The binder, a 63-residue miniprotein, covers the face and edge of a β-sheet in a putative tRNA modification GTPase, MnmE, from Erysipelotrichaceae. Every verdict on binding rests on predicted structures, so both are computed, not measured.

Target sequence: MFENTIAAISTSLQDGAISIIRLSGDQAIEITQKIFDRNIMNAKSHTIHYGFIIDPDKNPVDEVLISIFRAPKTYTREDIVEINCHGGTFITRKILSMALSAGADLAKPGEFTQRAFYHGRIDLSQAEAVQDMIEASNNTAATMAIHGIKGSVKKITPTFD

Starting binder: SDEIVYFNVDMPDGEKYEAELIAKDGDPDKVTIKIKSKNKPKNKKLFKRLLAYLKVLAKIIFQ

Folding the sequences together gives this model.
């Protein structure tokens, strides 16, 4: 589990008609709630919500469709929010900036995929390994799991068995 | 085999849709989108925007 929630522009650059800002992390829904005019805190996974992104002065920034995906059945195995906005460069960058100001960190290159790979290879193994460690004691797999949970995005563990 | 993802969609004025995204053999380029609702869409422009978004979502989900 990574400590921070990340955000980035996902699919805006070539189409121009719509843009998607993606958030991934434990606070994805909470951060989005801070900038969205509809209550999504208790929204179920795989739901889409119409509404407006609002600035701190409560002025509408854009009319959006928001998708909610709750862990663990998500691309990154974390909570994911996707904000579908109009595809203008200014609007897209403004909404991303608002998500960052609300608590998200800008995703590093490939970070969504890195989290997906890490959690997809570790989450099932971690659940089984935690049970095995309780029965057997300490081992190398537990060290790797603790390392990944701290969200060492700067440190990519290249191999494990 | 086909991969299927379901969405519930909350639209303005209390309109609710159920969307079904079906990817033949998990192929993001062979996706069928089925939308079920009790009433025809009242806002056709917004409905078309929803369809466009679901197409993008399908490519993200099934890649």
């Amino acid at each position: 589990m990574f400590e921070n929630t990340i955000a980035a522009i996902s699919t805006s650059l070539q189409d121009g008609a719509i843009s998607i800002i993606r958030l991934s992390g434990d606070q994805a829904i909470e951060i989005t709630q801070k900038i969205f005019d509809r209550n999504i805190m208790n929204a179920k996974s795989h739901t889409i919500h119409y509404g407006f992104i609002i600035d701190p002065d409560k002025n509408p920034v854009d009319e959006v469709l928001i998708s909610i995906f709750r862990a663990p059945k998500t691309y990154t195995r974390e909570d994911i929010v996707e904000i579908n906005c109009h595809g203008g460069t200014f609007i897209t960058r403004k909404i991303l900036s608002m998500a960052l100001s609300a608590g998200a960190d800008l995703a590093k290159p490939g970070e969504f995929t890195q989290r997906a790979f890490y959690h997809g290879r570790i989450d099932l193994s971690q659940a089984e390994a935690v049970q095995d460690m309780i029965e057997a004691s300490n081992n190398t797999a537990a060290t790797m799991a603790i390392h990944g949970i701290k969200g060492s995005v700067k440190k990519i563990t290249p191999t494990f068995d | 085999s086909d991969e299927i993802v379901y969405f519930n969609v909350d639209m303005p004025d209390g309109e609710k849709y159920e969307a079904e995204l079906i990817a033949k053999d998990g192929d993001p380029d062979k996706v069928t989108i089925k939308i079920k609702s009790k009433n025809k869409p009242k806002n056709k422009k917004l409905f078309k925007r929803l369809l466009a978004y679901l197409k993008v979502l399908a490519k993200i989900i099934f890649q």

The binder's first strand pairs with target His46, Ile48 and Tyr50, while its helix lies across Ile18, Ile20, Leu65 and Asn84. Each candidate changes the incumbent, the best binder so far.

## Candidate 1: Y6W, L50W

Binder Tyr6, in the first strand, grazes target His46, and helical Leu50 rests on target Leu65. The predicted change in binding is a large decrease. No reliable pose emerges; two bulky indoles may be too much to accommodate.

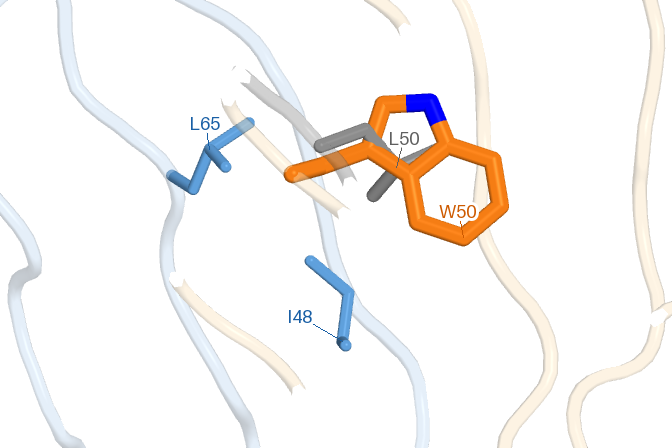
L50W near target Ile48 and Leu65, with the old side chain gray, the new one orange and target residues blue. These views use one predicted model apiece and draw its polar contacts as dashes; the text goes by what most predictions agree on, which may be fewer bonds.

## Candidate 2: R49N, L54F

In the helix, Arg49 forms a salt bridge with target Glu63 and hydrogen-bonds to the Glu63 and Asn84 backbones; Leu54 skims Ile48. This variant is predicted to bind far worse. The pose shifts, with Asn49 against target His86 and Phe54 against Ile48. Losing arginine's charge and reach may contribute.

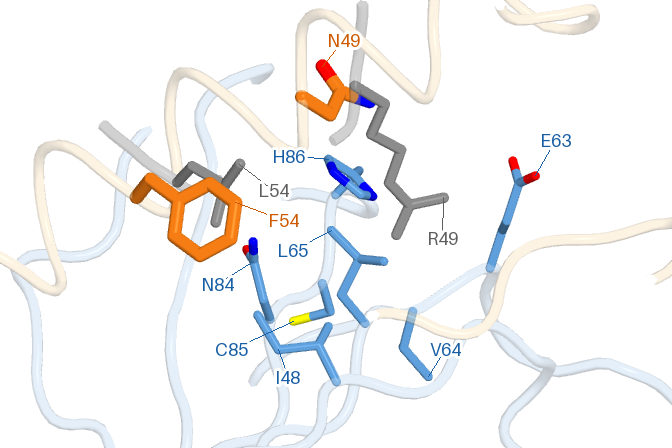
R49N and L54F among target Ile48, Glu63, Asn84 and His86.

## Candidate 3: L50F, L57S

Leu50 contacts target Leu65, while Leu57, further along the helix, brushes Ile48, Ser67, Phe69 and Glu82. Expected affinity stands far below the incumbent's. Phe50 meets target Tyr50 and Leu65, and Ser57 bonds to Asn84, but the binder moves and Arg49 loses its bonds to the target backbone, possibly outweighing those gains.

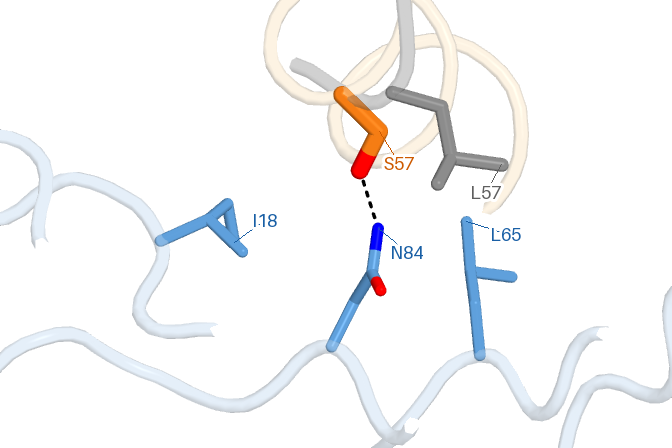
L57S near target Ile18, Leu65 and Asn84, with the old binder laid onto the new pose.

## Candidate 4: D10T

First-strand Asp10 pairs through its backbone with target Ile48 and Tyr50. The modelled complex suggests that D10T loosens binding. Threonine keeps that pairing and binder Tyr53 gains a bond to target Glu82, so the contacts leave the loss unexplained.

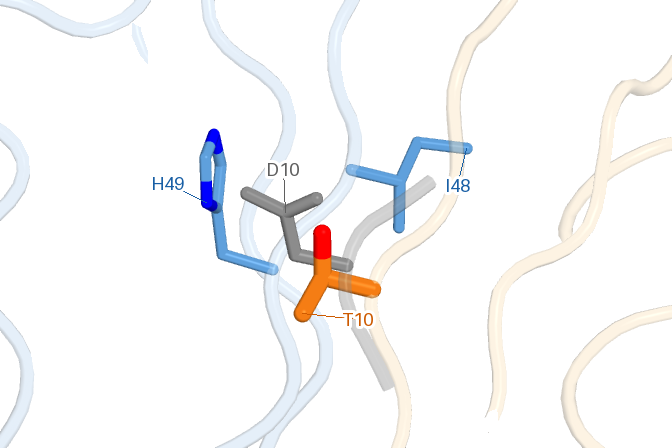
D10T beside target Ile48 and His49.

## Candidate 5: S37G, V56I

Ser37, in the third strand, has no lasting target contact; helical Val56 sits on target Ile18 and Ile20. Predicted binding increases, and both changes are kept. Ile56 retains its partners, while Gly37 pairs with the target backbone at Thr159 and Asp161. Binder Lys38 also pairs with Asp161, and binder Tyr17 and Val31 meet target Phe160 and Val153. Glycine's flexibility may help this second strand pairing form, though neither change is tested alone.

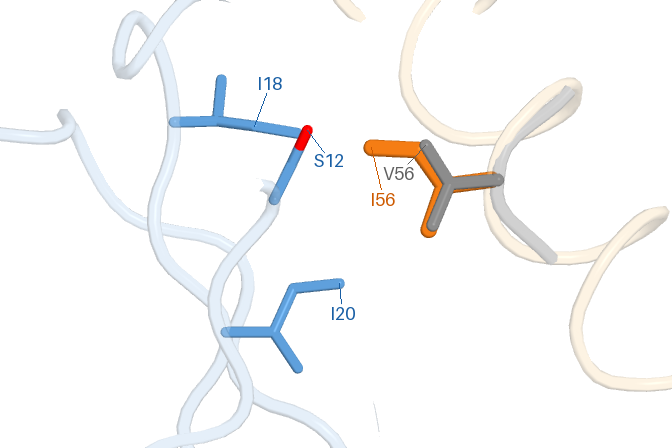
V56I near target Ser12, Ile18 and Ile20, with the old binder laid onto the new pose.

## Candidate 6: D29T, F47Y

Loop residue Asp29 lightly touches target Lys150, Gly151, Ser152 and Lys154; helical Phe47 lies against Pro158 and Phe160. The computed interface binds worse. Neither replacement holds a steady contact, and the backbone bonds to target Asp161 disappear. Tyrosine's hydroxyl may suit this nonpolar patch poorly.

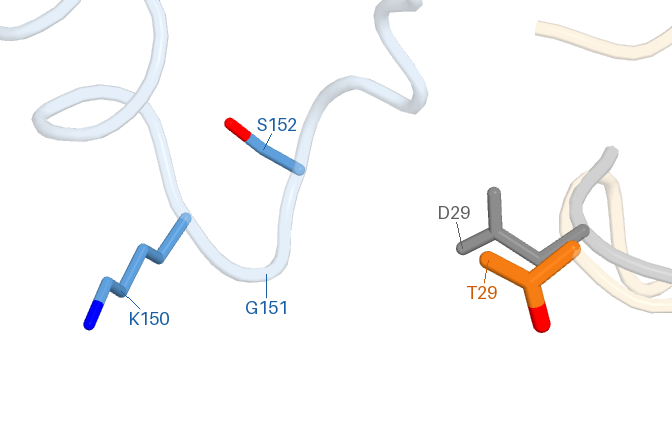
D29T near target Lys150, Gly151 and Ser152.

## Candidate 7: R49M

Arg49 holds target Glu63 and Asn84 through its salt bridge and hydrogen bonds. Predicted affinity after R49M stands below the incumbent's. Methionine nestles against target Tyr50, Glu63, Val64, Leu65 and His86, but packing apparently cannot replace the guanidinium's polar bonds.

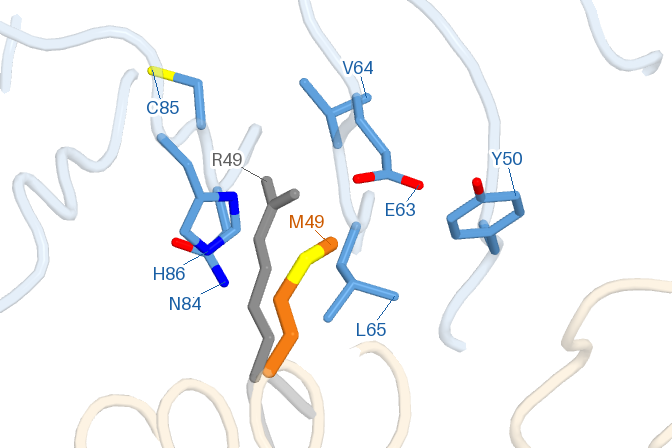
R49M among target Tyr50, Glu63, Leu65, Asn84 and His86.

## Candidate 8: M11L

Met11, in the first strand, just reaches target Tyr50 and Leu65. The model suggests that M11L tightens binding, and it is carried forward. Leucine makes the same faint contacts, so these do not explain the gain; a less flexible side chain might steady the strand.

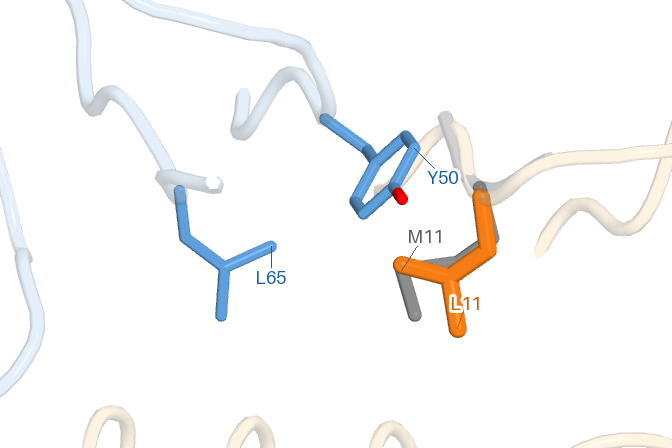
M11L near target Tyr50 and Leu65.

## Candidate 9: Y17E

Second-strand Tyr17 leans on target Phe160. The predicted effect is a decrease in binding. Glutamate loses that contact, and the binder's third strand loses contacts with target Val153, Lys154 and Lys155. The aromatic pair probably helps hold this target segment in place.

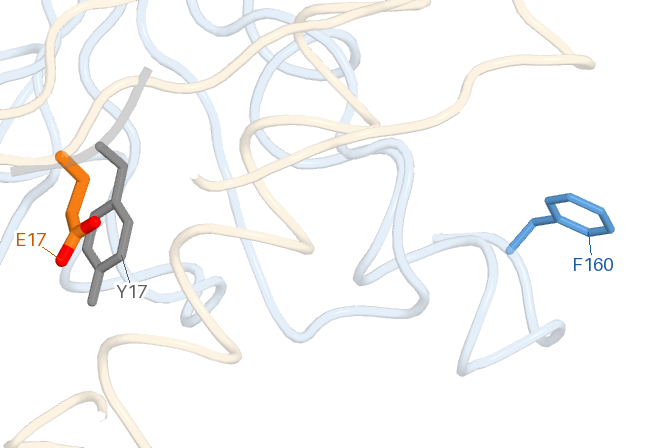
Y17E near target Phe160.

## Candidate 10: I61L

Ile61, near the helix's end, has no persistent target partner. The variant is expected to bind about as well, so the incumbent stays. Leucine only grazes target Phe69, consistent with a peripheral position.

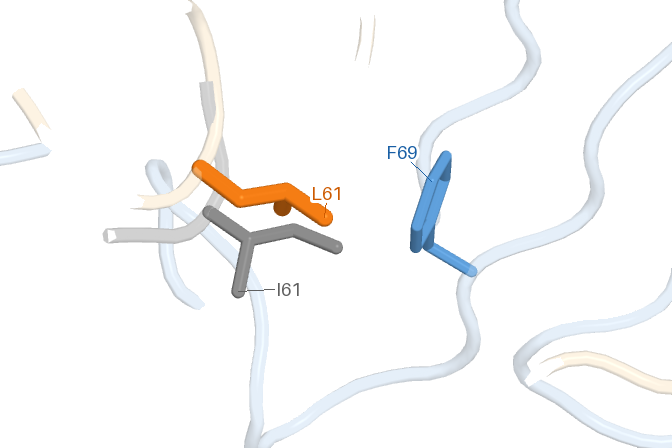
I61L near target Phe69.

## Candidate 11: L46V, Y53H

In the helix, Leu46 rests on target Tyr50; Tyr53 covers Ile20, Ile48, Leu65, Ser67 and Asn84, hydrogen-bonding to Ser67. Computed affinity falls far below the incumbent's. Val46 keeps its partner, while His53 bonds to target Ser67 and Asn84 but leaves Ile20 and Leu65. A smaller, more polar ring may cover this hydrophobic surface poorly.

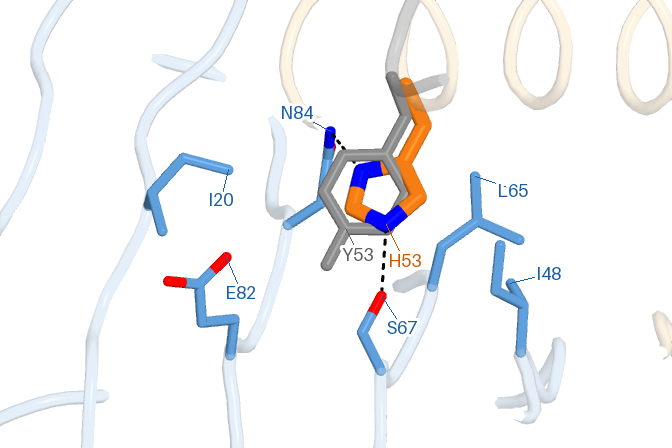
Y53H among target Ile20, Ile48, Leu65, Ser67 and Asn84.

## Candidate 12: E15Q, Y53Q

Second-strand Glu15 makes no steady contact, whereas Tyr53 spans the target sheet from Ile20 to Ile48. The modelled complex points to much looser binding. Gln15 stays free, and Gln53 keeps target Leu65, Asn84 and the Ser67 bond but neither isoleucine. That hydrogen bond appears insufficient without nonpolar bulk.

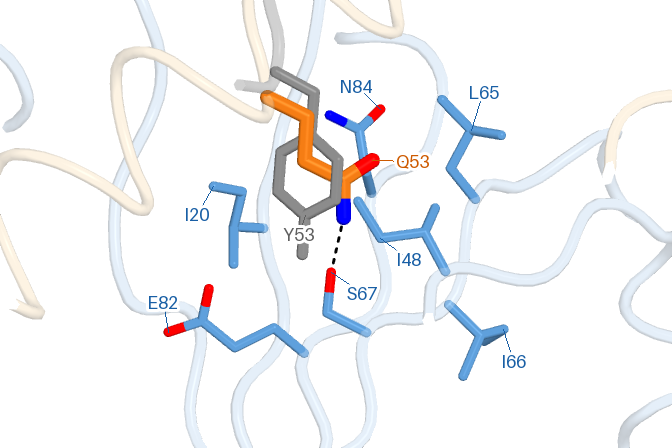
Y53Q among target Ile20, Ile48, Leu65, Ser67 and Asn84.

## Candidate 13: F7E, F47Y

First-strand Phe7 fits against target His46, Ile48 and Phe69, and Phe47 against Phe160. Predicted binding drops sharply. Glu7 merely brushes His46 and Tyr47 brushes Phe160, while backbone bonds to target His46 and Asp161 vanish. Both strand pairings seem to fray as their neighboring phenylalanines give way to more polar groups.

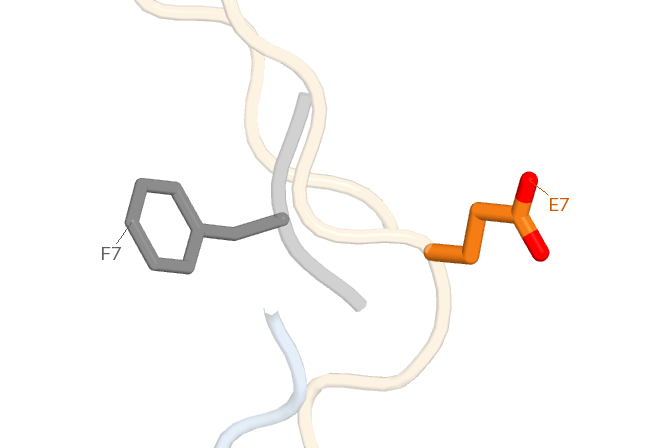
F7E, with the old binder laid onto the new pose and no target residue close enough to draw.

## Candidate 14: I35V, I60E

Third-strand Ile35 pairs with the target backbone at Thr157 and Thr159 and touches Pro158; helical Ile60 skims Arg22 and Glu82. The variant is predicted to bind better and becomes the incumbent. Val35 keeps the pairing without the Pro158 contact, and binder Ile56 trades target Ile18 for Leu13. Glu60 forms a salt bridge with Arg22, a plausible source of the gain despite the like charge of nearby Glu82.

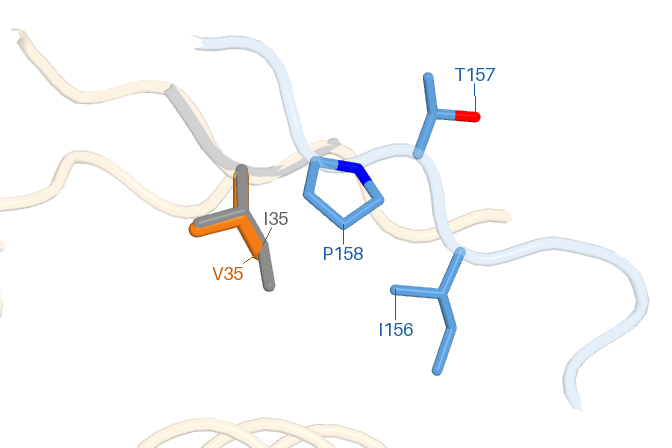
I35V beside target Ile156, Thr157 and Pro158.

## Candidate 15: L50I, Y53K

Leu50 now contacts target Ile48; Tyr53 covers Ile20, Leu65, Ser67 and Asn84, bonding to Ser67 and Glu82. Expected affinity stands below the incumbent's. Ile50 meets Leu65 instead, and Lys53 gains a salt bridge to Glu82 and a bond to Asn84, which binder Arg49 loses. Charge pairing may not repay the lost hydrophobic cover.

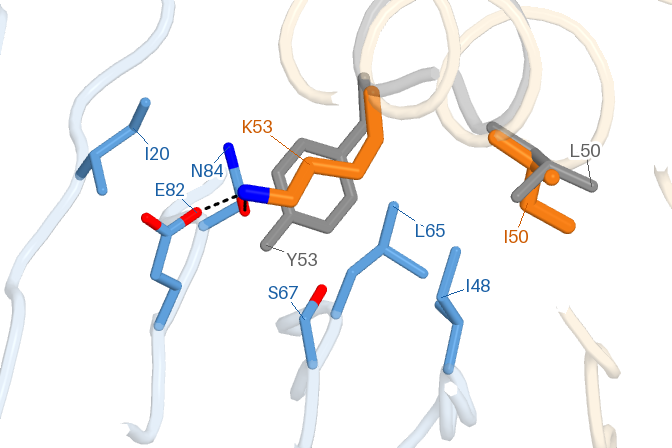
Y53K and L50I among target Ile20, Ile48, Leu65, Glu82 and Asn84.

## Candidate 16: D29N

Asp29 lies loosely against target Gly151, Ser152 and Lys154. The model suggests that D29N leaves binding essentially unchanged, and it is not kept. Asparagine also touches lightly, although binder Pro28 gains a backbone bond to target Ser152. Charge seems to matter little here.

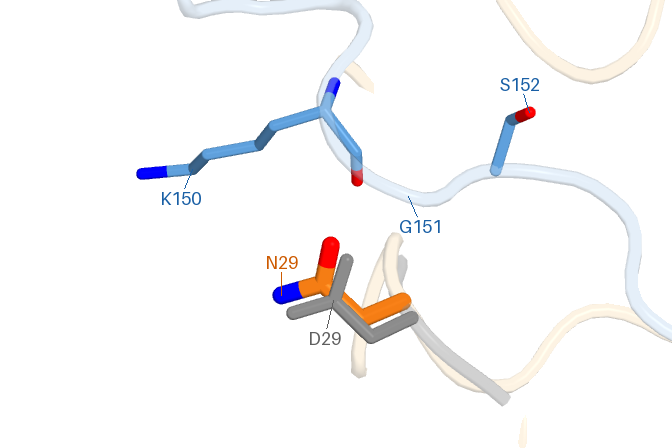
D29N near target Lys150, Gly151 and Ser152.

## Candidate 17: Y53L, K55D

Tyr53 covers the sheet and bonds to target Ser67 and Glu82; helical Lys55 lies on Val153 and Ile156. There is little predicted change in binding, and the incumbent remains. Asp55 keeps only Val153, while Leu53 contacts target Ile48, Leu65 and Asn84 without hydrogen bonds. Unless K55D compensates, hydrophobicity appears to matter more than tyrosine's ring or hydroxyl.

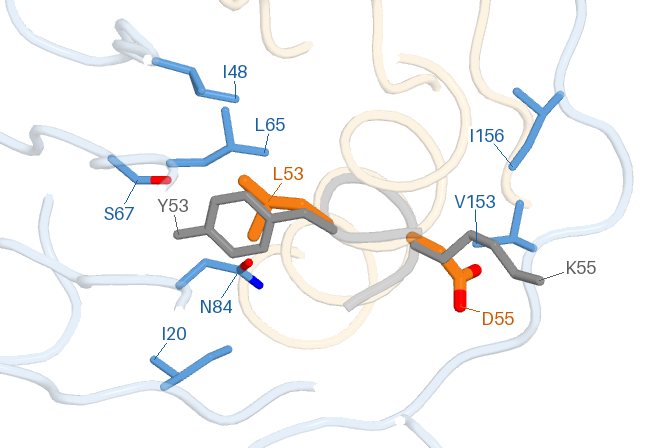
Y53L and K55D near target Ile48, Leu65, Asn84, Val153 and Ile156.

## Candidate 18: K59H

Helical Lys59 rests against target Ile149. The computed interface binds about the same, so the change is dropped. Histidine keeps the contact, which seems not to require lysine's charge.

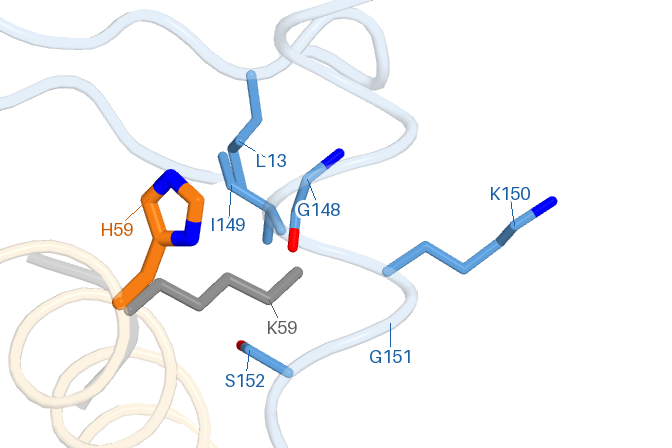
K59H near target Leu13, Ile149 and Lys150.

## What the target favors

The best design is candidate 14, carrying M11L, I35V, S37G, V56I and I60E. It is predicted to bind far better than the starting binder, with a confidently modelled interface.

Final binder: SDEIVYFNVDLPDGEKYEAELIAKDGDPDKVTIKVKGKNKPKNKKLFKRLLAYLKILAKEIFQ

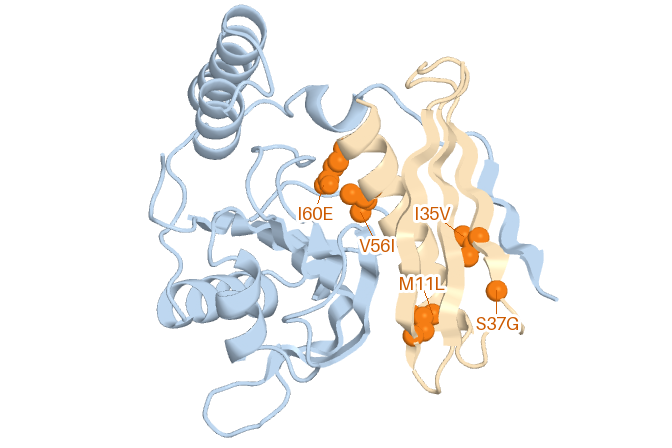
The whole final complex, with the target pale blue, the binder pale orange and side chains that differ from the start as orange spheres.

The predictions favor two backbone pairings: the binder's first strand along target His46 to Tyr50, and its third along Lys154 to Asp161. Aromatic side chains flank them, with binder Phe7 on target Ile48 and Phe69, and binder Tyr17 and Phe47 on target Phe160.

On the helix, they favor Arg49 for target Glu63 and Asn84, and tyrosine or perhaps leucine at position 53 over Leu65. Binder Leu11 helps, while Gly37 with Ile56, and Val35 with Glu60 facing target Arg22, are supported only as pairs. Binder positions 29, 59 and 61 tolerate asparagine, histidine and leucine, respectively.

The models argue against replacing Arg49, placing glutamate at 17 or placing threonine at 10. On the weaker evidence of paired changes, they also disfavor polar or charged residues at 7 and 53, tyrosine at 47 and large aromatics at 50.